# Side-chain changes at the interface of a minibinder with ribosomal protein eS4

The binder covers a surface of helices, strands and loops on small ribosomal subunit protein eS4 from Geoglobus acetivorans, where hydrophobic side chains lie among charged, mostly acidic ones. The 81-residue minibinder meets it with its first and third helices. All structures and effects on binding described here come from computational prediction, not from experiment.

Target sequence: MHQKRLSAPKTYKVPRKVKKWLVRPSPGPHDRNALPLLVVVRDFLELADTAREARRVIASGEILVDGIPRRDYKFPVGLFDIVSVPKMDVNYRIVFDEKGRYVPIVVDDHDKKLYRISNKTTLKGGVVQLNLFDGTNIIGSNEFKTKDSVLVKIPEKEILQHLKFEEGALVVVTGGTHAGELARLKSYKVVRGSAPNLVTIEIGGSEYTTVEQYIFVVGSKDDEKPVIDLGV

Starting binder: HDHFDRTFFLRRVVRVIRRMLRRAERRGEDFGDEFIQRMLRRLRRRFGGDDAPWLQIIRILLFYAGIFRRSRRRRRRRRRH

The two are predicted to dock like this:
């Protein structure tokens, strides 16, 4: 009857075409897809109306990113980051909406963050360092592979769960036409040369092909829902 | 959808609280205990359902009141120089 109520609220679609931000994020976590913390606080969370007001809130140390106070209004914020305001008793996770745009949602599992493994580095003494998708590094082991995900307790950075990149895994698409959608991983094909490797995914019984960099494992083949709260 | 509803409600509460405080600041009101109690009564009338997260609403009011107080002290110090 009122089926429009079952979709994301229209206020969540308040202009994501925020003013062209003249502020670029500082170097740090995430890459060129990161948003400066000022934009997140003012435009996505709407905790302030102006850049000046947002900067004052941030400089006060009241805003945490992944459990750590950040006073740099250019601090980079991206997918799956936890933005918290402890004095308001509120925690947000940055997720995708159905159009592949960043949106904040209020979550209760704010002590957990999901990371995709981008690379591994062997340190002195044979210690394996996992290089995570946002530039974070943690100590792991050879059992973890690139493209896998790890669920991590924050801010301690303790690995809670290992999610393998394998057929049947629950994934979220992070770019391209299907950005923001949940899917099942079907197959993986190594492509020769400089072209990206290809991944076949299944959404609603139909198969689609995308590049491996757009795939983020969020659950095992046995999971019906992501292991972190994504609002889906 | 519960997550979106919670997020939307918080945005509305924050918007209302900031508007109230901004108007009071323009009128030169002192953000003392009497003012806070008056604002809490208005917020209870507006958001006071049985299931309303009243403690969180109080926390939000106090958070922003503190922000506005700090900003006011900085402007007064600058004007005296």
């Amino acid at each position: 009857m009122h089926q429009k109520r079952l979709s994301a609220p229209k206020t969540y679609k308040v202009p994501r075409k925020v003013k062209k931000w003249l502020v670029r994020p500082s170097p740090g976590p995430h890459d060129r897809n990161a948003l400066p913390l000022l934009v997140v606080v003012r435009d996505f969370l709407e905790l302030a109306d102006t850049a000046r007001e947002a900067r004052r809130v941030i400089a006060s140390g009241e805003i945490l990113v992944d459990g750590i106070p950040r006073r740099d209004y250019k601090f980079p914020v991206g997918l799956f980051d936890i933005v918290s305001v402890p004095k308001m008793d509120v925690n947000y996770r940055i997720v995708f909406d159905e159009k592949g745009r960043y949106v904040p949602i209020v979550v209760d599992d704010h002590d957990k963050k999901l990371y995709r493994i981008s690379n591994k580095t062997t340190l002195k003494g044979g210690v394996v360092q996992l290089n995570l998708f946002d530039g974070t590094n943690i100590i792991g082991s050879n059992e973890f592979k690139t493209k896998d995900s790890v669920l991590v307790k924050i801010p301690e950075k303790e690995i809670l769960q290992h999610l393998k990149f394998e057929e049947g895994a629950l994934v979220v698409v992070t770019g391209g036409t299907h950005a923001g959608e949940l899917a099942r991983l079907k197959s993986y094909k190594v492509v020769r040369g400089s072209a990206p490797n290809l991944v076949t995914i299944e959404i609603g019984g139909s198969e689609y092909t995308t590049v491996e960099q757009y795939i983020f494992v969020v659950g095992s083949k046995d999971d019906e829902k992501p292991v972190i709260d994504l609002g889906v | 959808h519960d997550h979106f509803d919670r997020t939307f409600f918080l945005r509305r509460v924050v918007r209302v609280i900031r508007r109230m405080l901004r108007r009071a600041e323009r009128r030169g009101e002192d953000f003392g205990d009497e003012f806070i109690q008056r604002m809490l009564r208005r917020l209870r009338r507006r958001f006071g359902g049985d299931d309303a997260p009243w403690l969180q609403i109080i926390r939000i009011l106090l958070f922003y009141a503190g922000i506005f107080r700090r900003s006011r002290r900085r402007r007064r110090r600058r004007r005296r120089h």

Each trial is compared with the template, the best design so far, and its changes are carried forward only where stated. Residue numbers refer to the binder unless attributed to the target.

## The contact faces of helices 1 and 3

Trial 1 makes Phe4His + Gln56Glu + Phe63Tyr. Phe4 rests on target Pro9 and Ile105, Gln56 hydrogen-bonds to the backbone of target Met88 and Asp89, and Phe63 lies against target Glu62, Val85, Lys87 and Met88. The variant is a poorer predicted binder. Tyr63 keeps its neighbours and hydrogen-bonds to target Glu62, but His4 and Glu56 lose steady contact, which probably outweighs that gain.

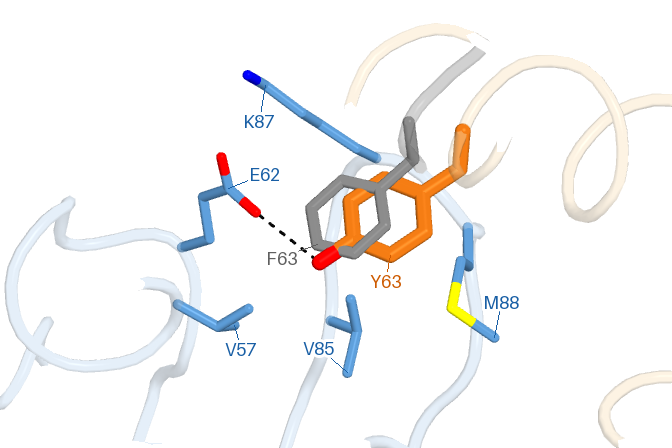
Phe63Tyr beside target Glu62, Val85, Lys87 and Met88, with the old side chain gray, the new one orange and target residues blue. Dashes in these pictures mark polar contacts in a single prediction; only those that persist from model to model count as bonds in the text.

Trial 2 tests His3Tyr + Arg11Tyr. His3 hydrogen-bonds to target Asp229 and the Val106 backbone, while Arg11 touches target Tyr12 and bonds to the Phe44 backbone. The pair is predicted to impair binding. Tyr11 keeps its bond but trades target Tyr12 for Glu46, and Tyr3 packs without hydrogen bonding. Either change could be responsible.

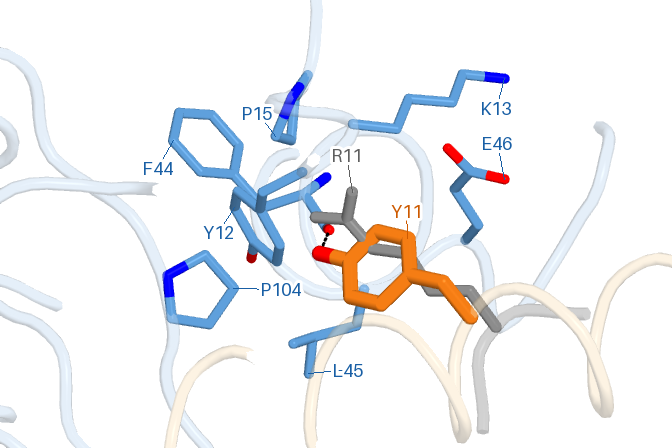
Arg11Tyr near target Tyr12, Phe44 and Glu46.

Trial 3 combines Arg6Ala + Arg15His + Gln56Glu. The arginines form salt bridges with target Asp108 and Glu46, respectively, and Gln56 bonds to the target backbone. The design is predicted to bind far worse. None of the replacements holds a steady contact, and the binder shifts. Removing two positive charges and adding a negative one probably suits this acidic surface poorly.

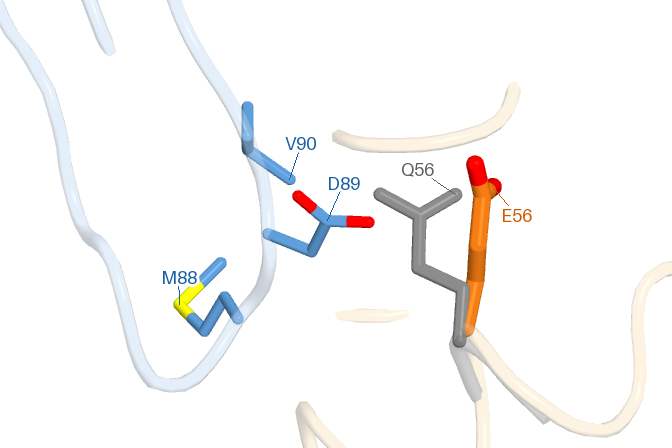
Gln56Glu beside target Met88, Asp89 and Val90.

Trial 4 introduces Arg11Gln + Gly66Met + Ser71Glu. Arg11 contacts target Tyr12 and Phe44, Gly66 has no steady partner, and Ser71 grazes target Arg56. This is a better predicted binder and becomes the template. Gln11 preserves the backbone bond to target Phe44, Met66 reaches target Lys87, and Glu71 only brushes target Arg56. Added packing and replacing a helical glycine may both help, though no change is isolated.

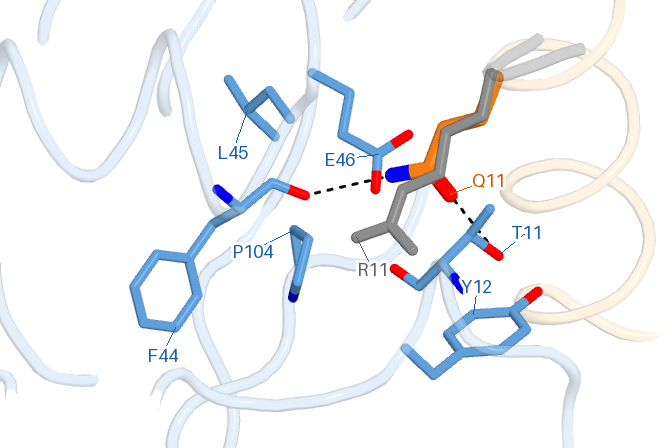
Arg11Gln near target Tyr12, Phe44 and Glu46.

## Charged edges and hydrophobic patches

Trial 5 makes Arg22Lys + Arg74Gly. Arg22 pairs with target Asp49 and Glu53, whereas Arg74 lies against the like-charged target Arg56. Predicted binding is essentially unchanged. Lys22 keeps both salt bridges, suggesting that either cation serves. Gly74 gives up packing and repulsion together, which may cancel out.

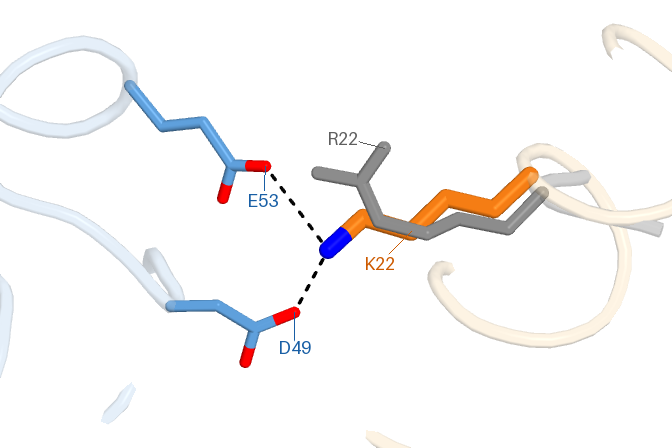
Arg22Lys facing target Asp49 and Glu53.

Trial 6 tests Arg6Met + Thr7His + Phe63Met. Arg6 contacts target Val106 and Asp108, Thr7 touches target Tyr12 and bonds to the Val106 backbone, and Phe63 covers the patch around target Val85. The changes are predicted to destabilize the complex greatly. Met6 disengages, His7 moves to target Leu45 and Tyr92, and Met63 retains only target Glu62. Weakened anchoring on both helices is a likely cause.

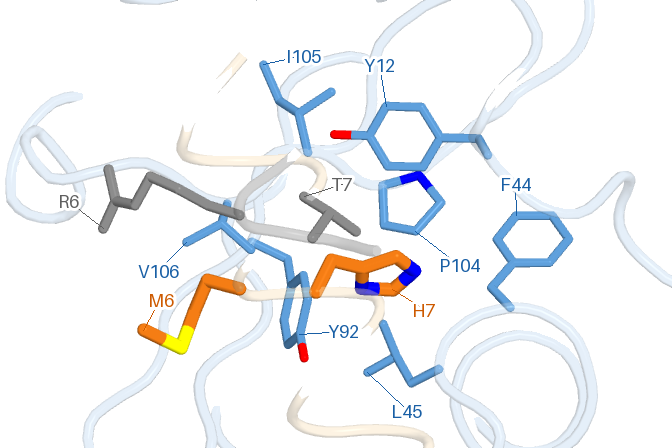
Thr7His and Arg6Met near target Leu45, Tyr92 and Val106.

Trial 7 combines Phe4Leu + Thr7Val + Glu71Arg. The old residues touch target Ile105, target Tyr12 and Val106, and, faintly, target Arg56, respectively. The prediction is about level with the template. Val7 settles against target Tyr92, Pro104 and Ile105, and Arg71 pairs with target Glu53. Leu4 makes only glancing contact and Arg22 loses target Glu53, so gains and losses may balance.

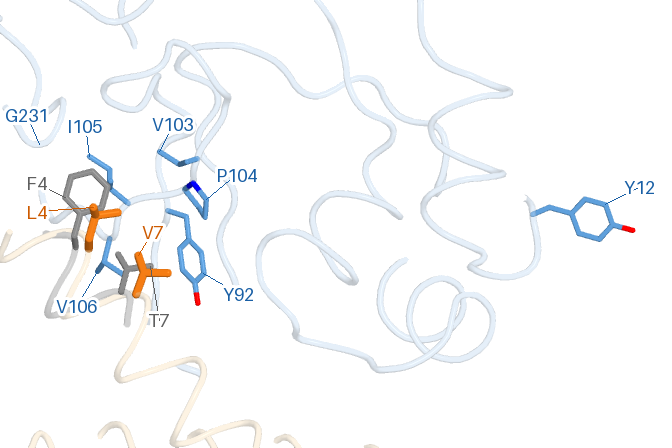
Thr7Val and Phe4Leu near target Tyr92, Pro104 and Ile105.

Trial 8 introduces His3Tyr + Asp5His + Phe8Met. Only His3 steadily engages the target, at Ile105, Val107, Asp229 and Gly231. Predicted binding hardly moves. Tyr3 reproduces most of those contacts, including a hydrogen bond to target Asp229. His5 stays free, and Met8 touches target Tyr12 without evident benefit.

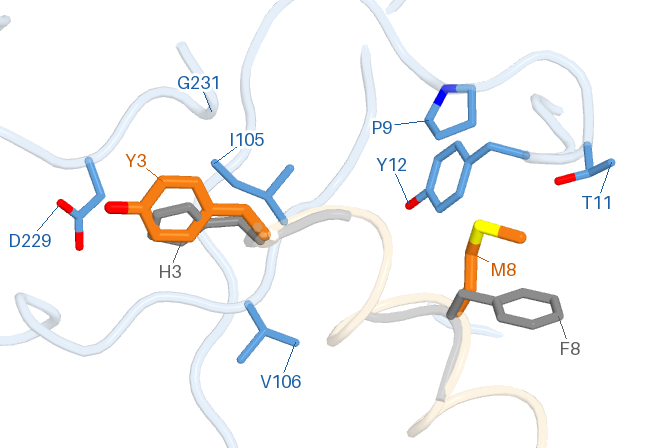
His3Tyr and Phe8Met near target Tyr12, Ile105 and Asp229.

Trial 9 pairs Phe8Met + Arg59Glu. Phe8 has no steady partner, and Arg59 lies on target Met88 and Asp89. The variant scores far below the template in prediction. Met8 again touches target Tyr12, while Glu59 puts a negative charge beside target Asp89. Since Phe8Met was tolerated in trial 8, the charge reversal is the likely cause.

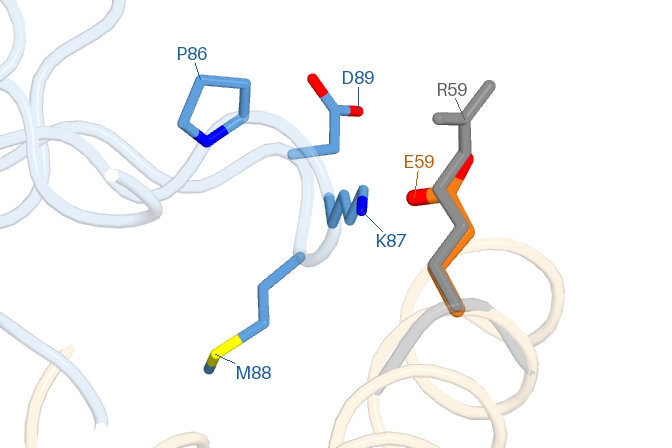
Arg59Glu beside target Met88 and Asp89.

Trial 10 makes His3Tyr + Arg6Phe + Tyr64Val. His3 bonds to target Asp229, Arg6 pairs with target Asp108, and Tyr64 touches target Met88 and bonds to the Leu47 backbone. The design is predicted to bind worse. Tyr3 behaves as in trial 8, but Phe6 lies on target Val106 without a salt bridge and Val64 loses contact. Arg18 and Arg22 also release target Glu53. These polar losses plausibly explain the decline.

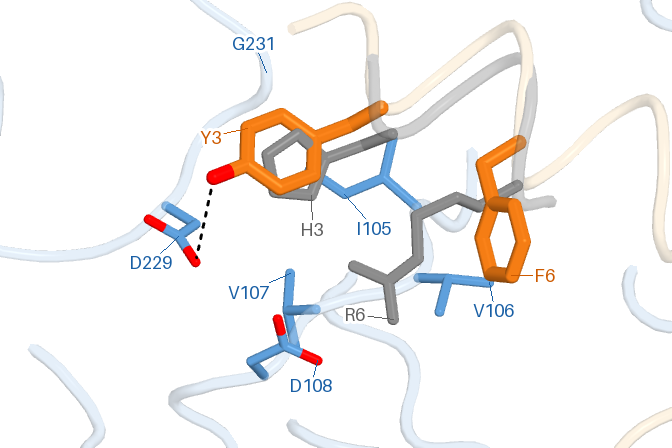
His3Tyr and Arg6Phe near target Val106, Asp108 and Asp229.

Trial 11 tests Phe4Val + Asp5Val + Phe63Arg. Phe4 rests on target Ile105, Asp5 is unengaged, and Phe63 spans the patch around target Val85 and Met88. The result is a far poorer predicted binder. The model cannot place it reliably, so its contacts are unknown. Losing both aromatic rings, one to a charge beside target Lys87, may be responsible.

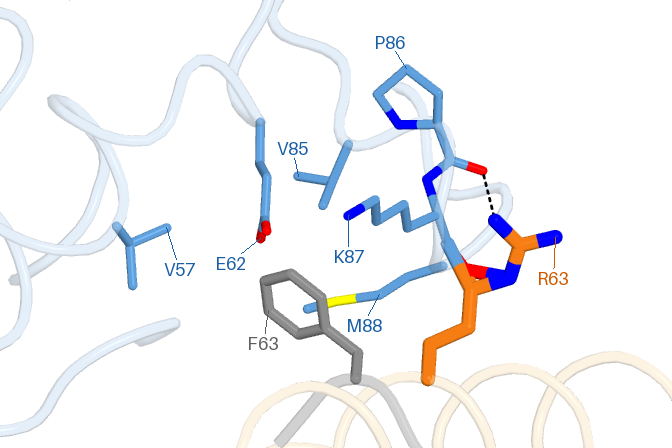
Phe63Arg near target Glu62, Val85, Lys87 and Met88.

## The target's Glu62 and Lys87 region

Trial 12 combines Arg59Glu + Arg70Tyr. Arg59 lies on target Met88 and Asp89, and Arg70 pairs with target Glu62 close to Lys87. The changes are predicted to impair binding severely. The binder shifts, leaving Glu59 grazing target Lys87 and Tyr70 bonded to target Arg56. This again suggests that an acid is unsuitable at position 59, although the lost Arg70 salt bridge may contribute.

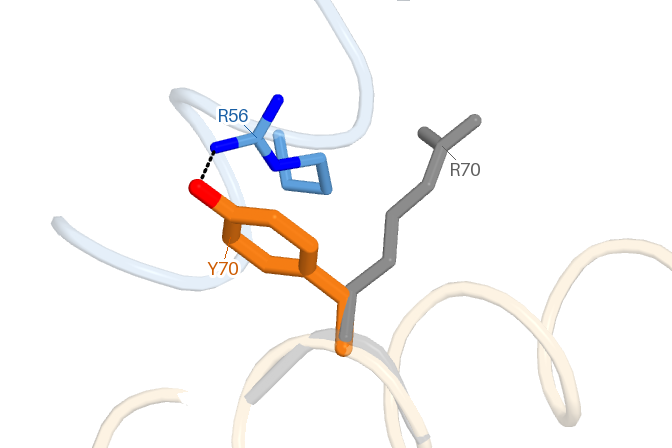
Arg70Tyr near target Arg56, with the earlier binder superimposed on the new pose.

Trial 13 makes Phe4Asn + Met66Phe, replacing residues that rest on target Ile105 and Lys87, respectively. The pair is predicted to destabilize the complex. Asn4 loses contact, Phe66 only skims target Glu62 and Lys87, and Arg70 loses its salt bridge. As in trial 1, a polar residue at position 4 seems a poor match for a hydrophobic site.

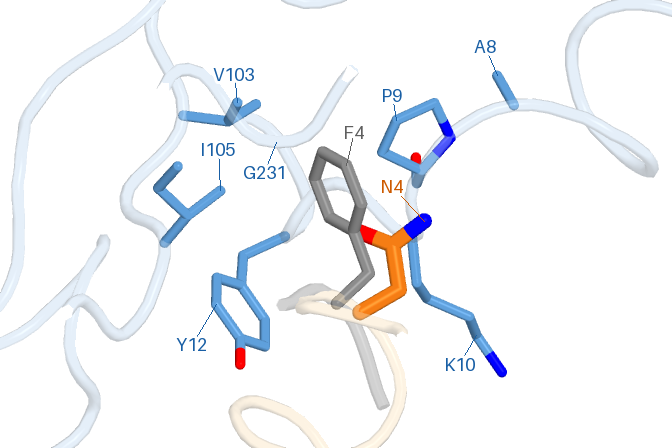
Phe4Asn near target Pro9, Val103 and Ile105.

## The target strand from Val103 to Val106

Trial 14 tests His3Gly + Thr7Val. His3 packs around target Ile105 and bonds to Asp229, while Thr7 touches target Tyr12 and bonds to the Val106 backbone. The pair is predicted to improve binding and becomes the template. Gly3 makes a backbone-to-backbone hydrogen bond with target Val106, Val7 nestles against target Tyr92, Pro104 and Ile105, and Phe4 gains target Val95. Removing the histidine may let the helix seat more closely. Val7 brought no net gain in trial 7, so the combination may matter.

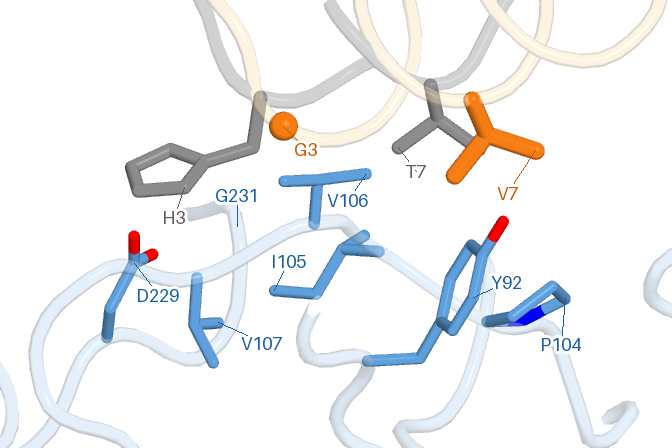
Thr7Val and His3Gly near target Tyr92, Pro104, Ile105 and Val106.

Trial 15 introduces Val7Ile + Met66Ile + Arg74Gln. Val7 sits on target Tyr92, Pro104 and Ile105, Met66 on target Lys87, and Arg74 on target Arg56. In prediction, the variant scores below the template. Gln74 bonds to target Arg56, but Ile66 loses contact, Ile7 trades target Ile105 for Val106, and Phe4 releases target Val95. The larger Ile7 may disturb a close fit, or the loss at position 66 may dominate.

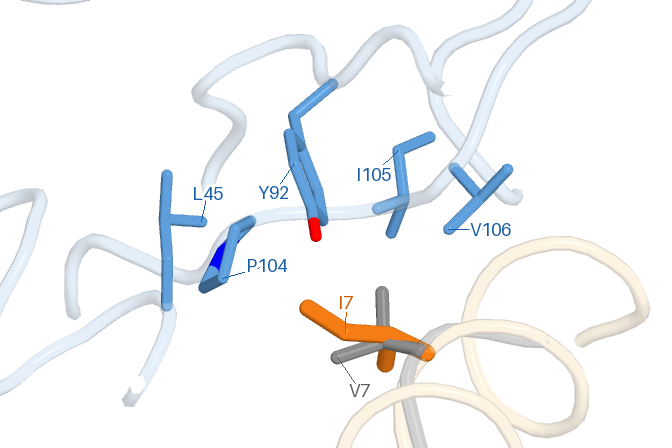
Val7Ile near target Tyr92, Pro104, Ile105 and Val106.

## Around target Leu47, Met88 and Val90

Trial 16 combines Leu10Phe + Arg18Phe + Ile60Asp. Leu10 touches target Val90, Arg18 pairs with target Asp49 and Glu53, and Ile60 rests on target Met88. The design is predicted to bind far worse, and no reliable arrangement emerges. Added bulk, lost salt bridges and a charge at a hydrophobic contact are all possible causes.

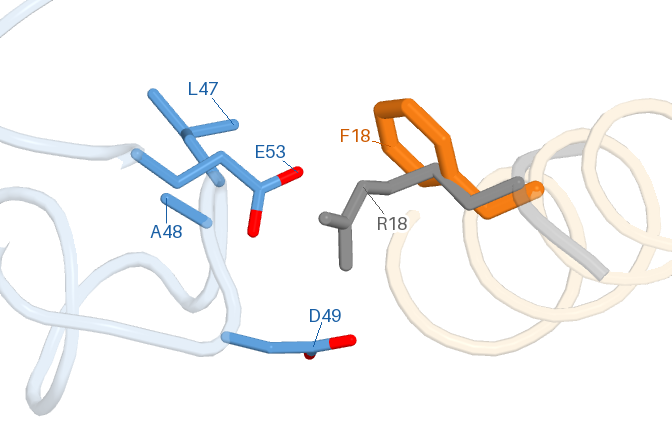
Arg18Phe near target Asp49 and Glu53, with the variant superimposed on the template's pose.

Trial 17 makes Leu10Ile + Arg59Lys + Tyr64His. Leu10 touches target Val90, Arg59 lies on target Met88 and Asp89, and Tyr64 bonds to the backbone of target Leu47. Predicted binding stays about the same. Lys59 pairs with target Asp89, His64 packs against target Leu47, and Ile10 makes only light contact. Preserving the positive charge at position 59 probably helps explain this tolerance.

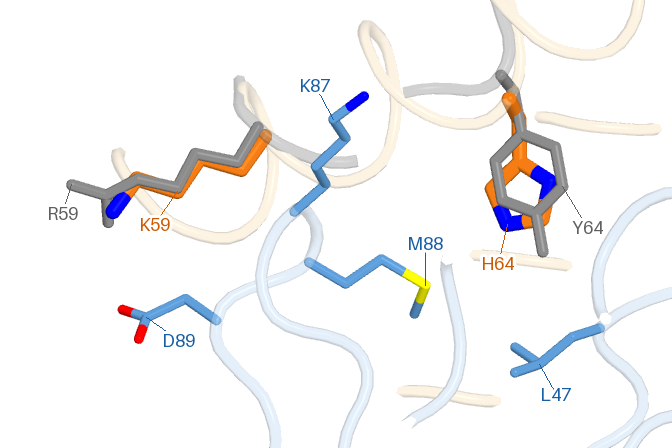
Arg59Lys and Tyr64His near target Leu47, Met88 and Asp89.

## The interface as a whole

The best design comes from trial 14 and carries His3Gly + Thr7Val + Arg11Gln + Gly66Met + Ser71Glu. It is a better predicted binder than the start, and its interface is modelled with confidence, including a salt bridge from Glu71 to target Arg56.

Final binder: HDGFDRVFFLQRVVRVIRRMLRRAERRGEDFGDEFIQRMLRRLRRRFGGDDAPWLQIIRILLFYAMIFRRERRRRRRRRRH

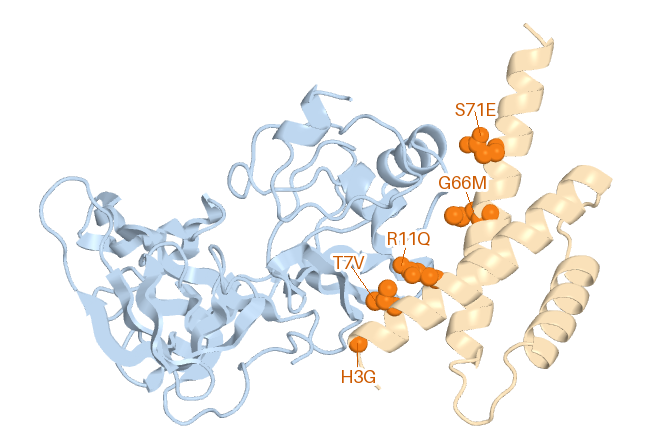
The final complex, with the target pale blue, the binder pale orange and side chains that differ from the start as orange spheres.

On helix 1, the predictions favor Gly3 together with Val7 against the target strand, Phe4 on target Val95, Val103 and Ile105, and Leu10 on target Val90, with Gln11 bonding to the target backbone. On helix 3, they favor Ile60, Phe63 and Met66 around target Lys87 and Met88, with Gln56 and Tyr64 supplying backbone hydrogen bonds. Positive side chains at positions 6, 18, 22, 59 and 70 face the target's acids, and lysine appears acceptable at 22 and 59.

The predictions argue most clearly against an acid at position 59. They also disfavor an acid at 56 or 60, a polar residue at 4, loss of Arg6 and loss of the aromatic ring at 63, although each was tested only alongside other changes.